Interviewer: A leucine near the start of the target's chain has nanobody side chains gathered all around it. The target is a DUF493 domain-containing protein from Flexistipes, possibly just one domain of it: MANRFDELMEFPSIYTFKIIGKNSGTFKKDVQNLKTEDREWEQTEALSKGDNYISFRLTTVIENSDELEYFYRHISKIRDLHFYV

The starting nanobody is: QVQLQESGGGLVQTGGSLRLSCKASGRTSGILLVAWSRQAPGKQREFVASILVVLDVTYYSGSVKGRFTVSRDNAKETVYLQMNDLKPEDSAVYYCAARARSRSSSGGSFETYWGRGTQVTVSS

Predicted starting complex, target first:
Amino acid sequence: MANRFDELMEFPSIYTFKIIGKNSGTFKKDVQNLKTEDREWEQTEALSKGDNYISFRLTTVIENSDELEYFYRHISKIRDLHFYV
Amino acid sequence: QVQLQESGGGLVQTGGSLRLSCKASGRTSGILLVAWSRQAPGKQREFVASILVVLDVTYYSGSVKGRFTVSRDNAKETVYLQMNDLKPEDSAVYYCAARARSRSSSGGSFETYWGRGTQVTVSS
């Protein structure tokens, strides 16, 4: 059975990405560019100790597993990225 | 490279409760999501509940929402499924699955690992 996310959750689903990187203009711009205009997004932010890192939580409705994989692929290419979940 | 071991299955009467455990070992740092699925004889395996392990965001199928709770113990690398108000239609083999970031370079790729399953039988 090769269904990667489909067996592990139902769609559509409200889904949150957590994206952590350097507190830089480059990182922040790349995170904002993830947010497609075809849907509503909720966003919260937190700075780490010393303000060297910033964490974004992006929440949206994900319609299917292919869409979820699309977002993870693009997250993995963000410049100055430190970690994502 | 992730090994999963389910435990806690058994026989229980309608209205009863069970708690399943899924202990993860191996390369656990890449695990994104742990899920419970179940399969009854003659039926397709179906999603039950899952948790994004770092964020503690939980998801439930409509058939179990309000009765089942998924949770995590970071120190023990264990995910639990608390099953309350059990019904005969909940009888199945329950599988734990982990979706983890792939080691192989290209970012954004994932692999799914499955446990062997544990039997839950709800008698009327």

How does that leucine fit in?

Designer: It is the target's helical Leu8, contacted by the binder's Leu33, Ala35, Phe47, Arg99 and Trp114. Numbering runs sequentially along each chain, without an antibody scheme. Every structure and binding change here comes from a computer model's assessment of predicted interfaces, with nothing measured.

Interviewer: The first trial changes the binder's leucine 32, leucine 55 and phenylalanine 110 to isoleucine, and alanine 97 to serine. What happens?

Designer: A large predicted loss. Originally, binder Leu32 and Phe110 share the target's Phe5 and Tyr72, Leu55 lies against Thr16, Lys18 and Val85, and Ala97 grazes Leu8. Branching near the backbone may spoil that fit, but the variant has no reliable pose, and no single mutation can be blamed.

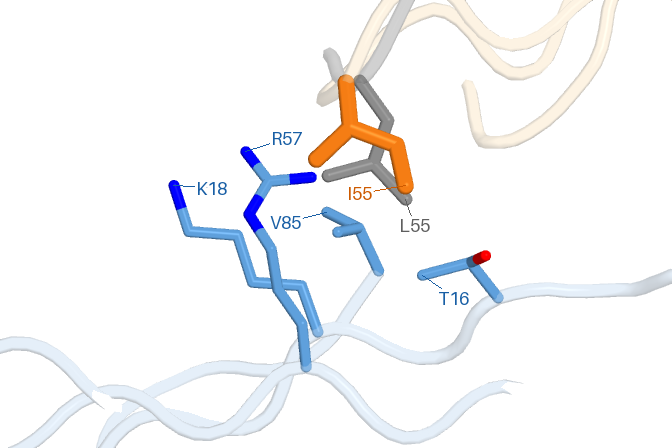
Leucine 55 to isoleucine, overlaid on the earlier pose near Thr16, Lys18 and Val85, with the old side chain gray, the new orange and target residues blue. Here and below, any dashes link polar atoms that lie close in one sampled model; a bond that most other predictions lack is treated as absent in the text.

Interviewer: What about arginine 101 to lysine, in CDR3?

Designer: It outperforms the starting design in silico and is carried forward. Lysine keeps arginine's packing and backbone hydrogen bond with target Tyr84, though it gives up Phe83. Binder Arg99 also gains a hydrogen bond to the target's Asn3 backbone. Perhaps the slimmer positive side chain lets the loop settle better.

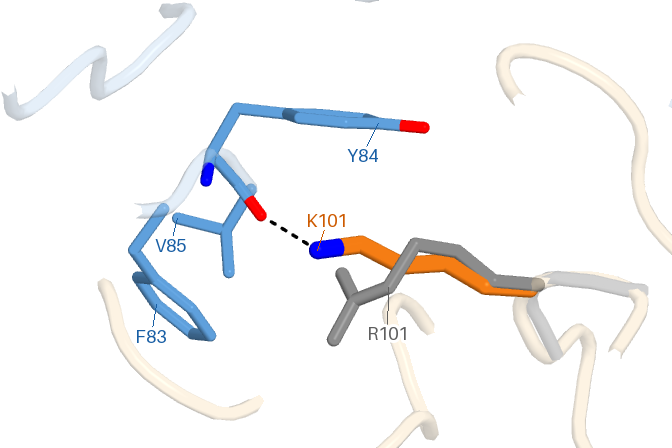
Arginine 101 to lysine, beside target Phe83, Tyr84 and Val85.

Interviewer: Next come leucine 32 to tyrosine, leucine 52 and alanine 97 to methionine, and glycine 107 to proline.

Designer: The modelled interface deteriorates sharply against the best design so far, and no dependable pose emerges. Binder Leu32 sits among target Phe5, Tyr72 and Val85, and Leu52 rests on Tyr15, while Ala97 and Gly107 only brush the target. Larger side chains may crowd these spots, though the effects cannot be separated.

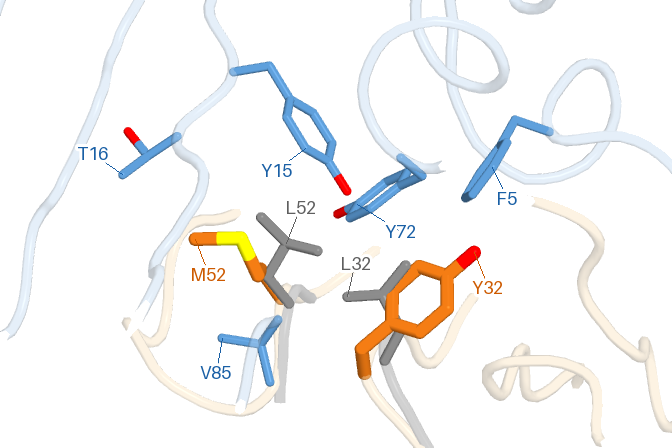
Leucine 32 to tyrosine and leucine 52 to methionine, overlaid on the earlier pose near target Phe5, Tyr15, Tyr72 and Val85.

Interviewer: And tyrosine 59 to valine, in CDR2?

Designer: It underperforms badly in silico. The tyrosine packs against target Met9 and hydrogen-bonds to the Ile14 backbone, whereas the valine variant cannot be placed with confidence. Valine has neither the reach nor the hydroxyl, which probably explains the result.

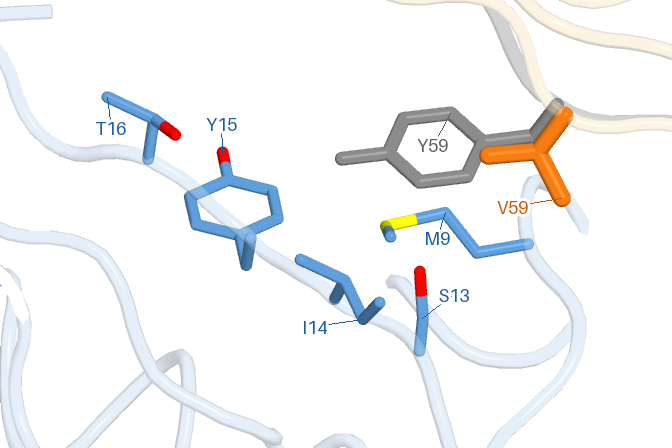
Tyrosine 59 to valine, near target Met9, Ile14 and Tyr15.

Interviewer: How does arginine 99 to glutamine fare?

Designer: The modelled interaction gets weaker. This CDR3 arginine forms a salt bridge with target Glu69, bonds to the Asn3 backbone and lies along Arg4, Phe5 and Leu8. With neutral glutamine the nanobody takes a different pose, putting this residue against Val85, so the loss is hard to assign to one contact.

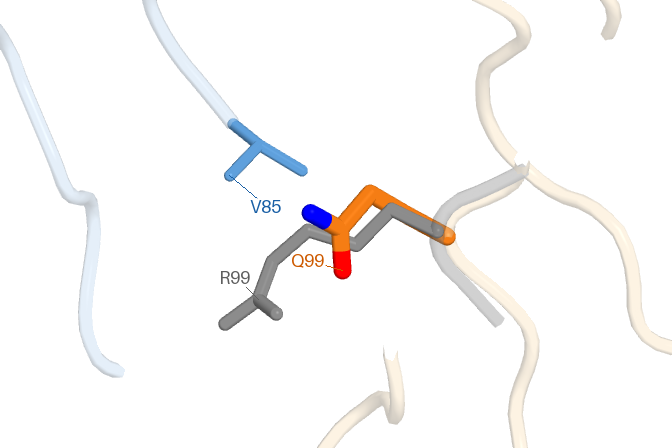
Arginine 99 to glutamine near target Val85, with the old binder overlaid on the new pose.

Interviewer: What about leucine 32 to threonine, alone?

Designer: The predicted loss is large. Threonine keeps target Val85 but no longer reaches Phe5 or Tyr72. Binder Phe110 also loses Phe5, and Leu55 loses Val85. A short, polar side chain in this CDR1 position seems to loosen the whole hydrophobic cluster.

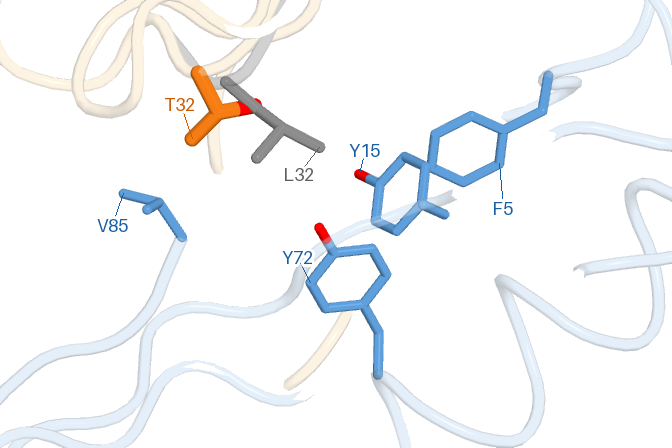
Leucine 32 to threonine, among target Phe5, Tyr72 and Val85.

Interviewer: And threonine 112 to serine, in CDR3?

Designer: The modelled interaction is essentially unchanged, and threonine stays. It packs against target Leu8 and hydrogen-bonds to the Ala2 backbone, while serine merely skims Arg4 and Leu8. Those threonine contacts apparently contribute little.

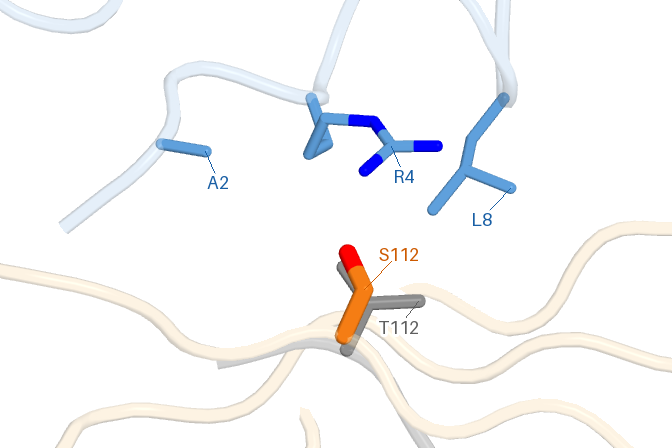
Threonine 112 to serine, near target Ala2, Arg4 and Leu8.

Interviewer: What does leucine 33 to methionine do?

Designer: The modelled interface improves, making this the best design so far. Leucine in this CDR1 position touches target Phe5 and Leu8. Methionine keeps only Leu8, while binder Tyr59 picks up Ser13. A flexible hydrophobic chain may ease the fit, but the contacts alone do not explain the gain.

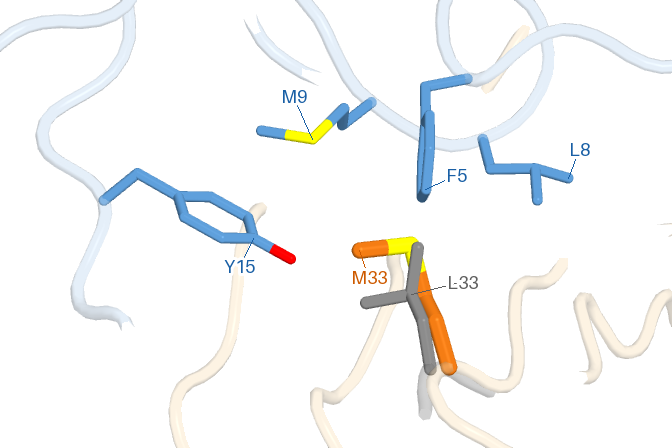
Leucine 33 to methionine, near target Phe5, Leu8 and Met9.

Interviewer: Then serine 50 to valine, in CDR2?

Designer: It heavily underperforms in silico. The serine hydrogen-bonds to the backbone of target Leu8, and with valine there is no trustworthy pose. Valine's side chain cannot make that bond and is bulkier, so it may both crowd the backbone and leave it without a partner.

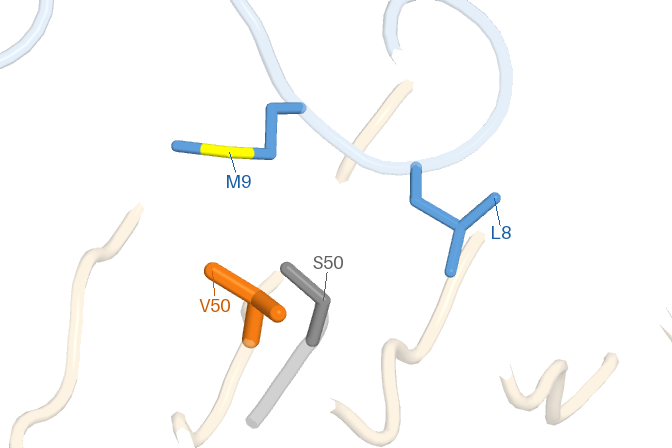
Serine 50 to valine, beside target Leu8 and Met9.

Interviewer: Suppose aspartate 56 goes to glycine, valine 57 to asparagine, arginine 99 to alanine and glycine 107 to asparagine.

Designer: That brings a predicted gain, and all four are carried forward. Position 56 has no steady contact either way, Asn57 brushes target Thr16, and position 107 still grazes Arg73 and Ser76. Ala99 gives up arginine's salt bridge and hydrogen bond, only skimming Phe5 and Leu8. Binder Met33 gains Phe5, while Leu55 loses Val85 and Trp114 loses Leu8.

Removing a positive charge near target Arg4 might help, but glutamine removes it too and fares worse. No mutation earns individual credit, though the Glu69 salt bridge appears dispensable in this combination.

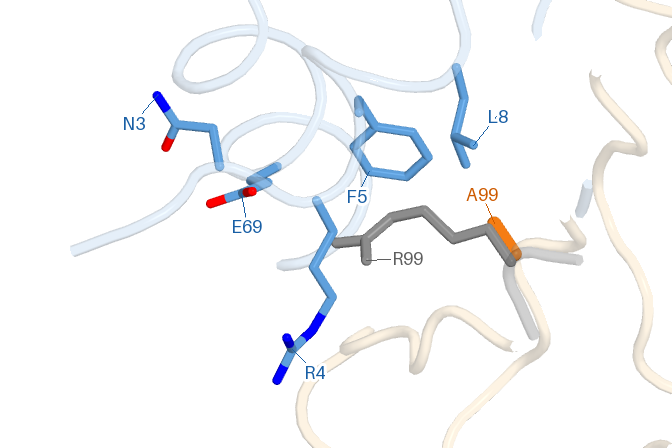
Arginine 99 to alanine, near target Arg4, Phe5, Leu8 and Glu69.

Interviewer: Now serine 50 to aspartate, leucine 55 to glycine, and both asparagine 107 and glutamate 111 to leucine?

Designer: The modelled interaction gets much weaker, with no credible pose. Aspartate puts a negative charge where serine bonds to the target's Leu8 backbone, and glycine removes the side chain resting on Thr16 and Lys18. Either could be costly. Binder Asn107 and Glu111 make only glancing contact, but cannot be ruled out.

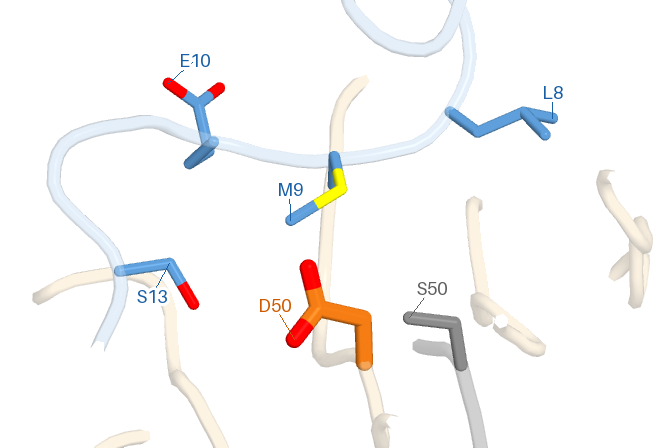
Serine 50 to aspartate, near target Leu8, Met9 and Glu10.

Interviewer: What of methionine 33 to valine, leucine 55 to isoleucine, tyrosine 59 to methionine and glycine 108 to arginine?

Designer: A steep predicted loss, and the nanobody docks differently. Val33 leaves target Phe5 and Leu8 for Val85. Ile55 moves from Thr16 and Lys18 to Phe5, Glu69 and Tyr72, and Met59 trades Met9, Ser13 and Ile14 for Phe83 and Tyr84. Arg108 pairs with Glu42, replacing glycine's backbone bond to Ser76. New contacts evidently need not compensate for a lost arrangement.

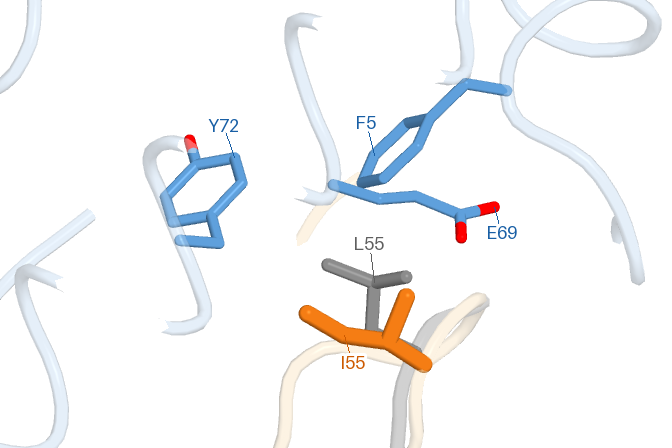
Leucine 55 to isoleucine near target Phe5, Glu69 and Tyr72, with the old binder overlaid on the new pose.

Interviewer: And phenylalanine 110 to aspartate?

Designer: The modelled interface deteriorates severely. This CDR3 ring packs against target Phe5 and Tyr72, and its backbone bonds to Arg4. With aspartate the pose changes, leaving the residue just in reach of Lys18. A small, charged group presumably suits that aromatic patch poorly.

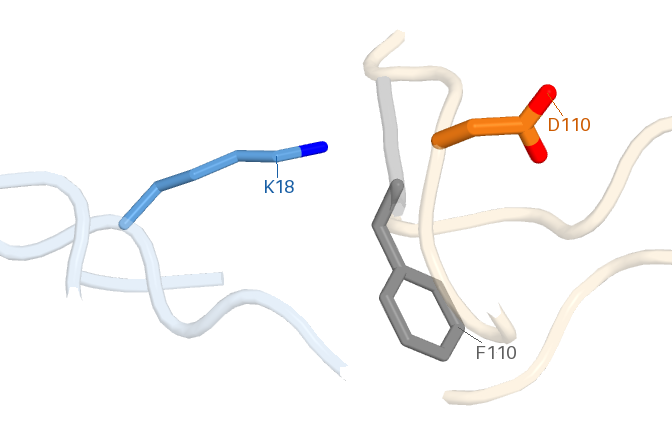
Phenylalanine 110 to aspartate near target Lys18, with the old binder overlaid on the new pose.

Interviewer: How about leucine 52 to threonine, serine 106 to glycine, glycine 108 to alanine and phenylalanine 110 to leucine?

Designer: Together they underperform by a wide margin in silico. Thr52 keeps target Tyr15, and Leu110 keeps Phe5 and Tyr72 while adding packing against Arg4 and Glu69. However, positions 106 and 108 lose their backbone bonds to Ser76, and binder Leu32 loses Phe5. The cluster may fit less well despite extra contacts, but the cause is not isolated.

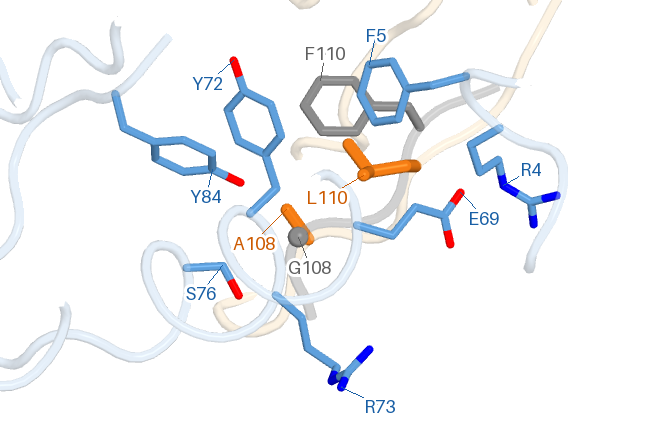
Phenylalanine 110 to leucine and glycine 108 to alanine, near target Phe5, Tyr72, Ser76 and Tyr84.

Interviewer: What happens with alanine 99 to valine?

Designer: The modelled interaction weakens. Valine packs against target Phe5 and Leu8, which alanine only skims, and binder Phe47 and Trp114 gain contact with Glu7 and Leu8, respectively. Yet binder Ser106 loses its bond to Ser76, and Thr112 loses Leu8. The branched side chain may nudge CDR3 out of place.

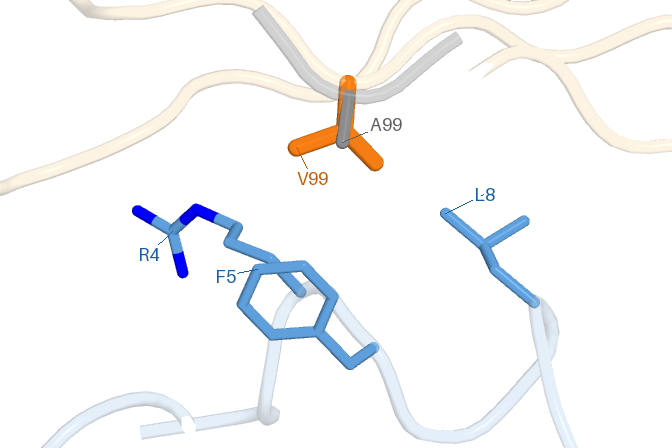
Alanine 99 to valine, beside target Arg4, Phe5 and Leu8.

Interviewer: And asparagine 107 to proline?

Designer: It is about level in silico, so asparagine stays. Where asparagine grazes target Arg73 and Ser76, proline's backbone hydrogen-bonds to Ser76, while binder Ser106 and Gly108 lose their bonds to it. The loop seems able to meet Ser76 in different ways.

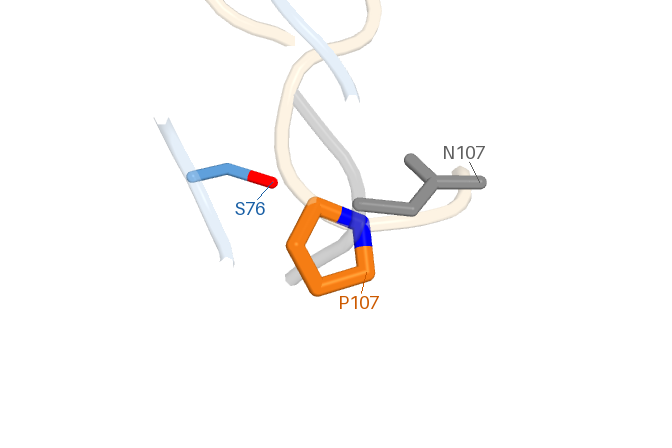
Asparagine 107 to proline, beside target Ser76.

Interviewer: Which design comes out best overall?

Designer: The one carrying Met33, Gly56, Asn57, Ala99, Lys101 and Asn107. It far outperforms the start in silico, with a confidently predicted interface: QVQLQESGGGLVQTGGSLRLSCKASGRTSGILMVAWSRQAPGKQREFVASILVVLGNTYYSGSVKGRFTVSRDNAKETVYLQMNDLKPEDSAVYYCAAAAKSRSSSNGSFETYWGRGTQVTVSS

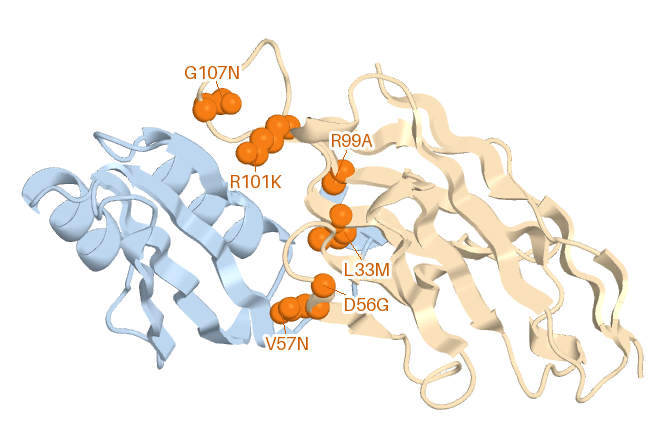
The final complex, with the target pale blue, the binder pale orange and side chains that differ from the start as orange spheres.

Interviewer: So what does this target want from a binder?

Designer: The predictions favor hydrophobic cover for the target's Phe5, Leu8, Tyr72 and Val85, supplied by leucine at binder position 32, methionine at 33 and phenylalanine at 110. They also favor side chains that hydrogen-bond to the target's backbone: serine at 50 for Leu8, tyrosine at 59 for Ile14 and lysine at 101 for Tyr84. Framework Ser37 and Arg45 hold target Glu7 and Phe47 lies over Leu8, though these go untested.

At 99, alanine is preferred to valine, while 107 and 112 tolerate some change. The predictions argue against short polar or charged residues at 32 and 110, replacing the hydroxyl-bearing residues at 50 and 59 with valine, and adding bulk simply to make more contacts.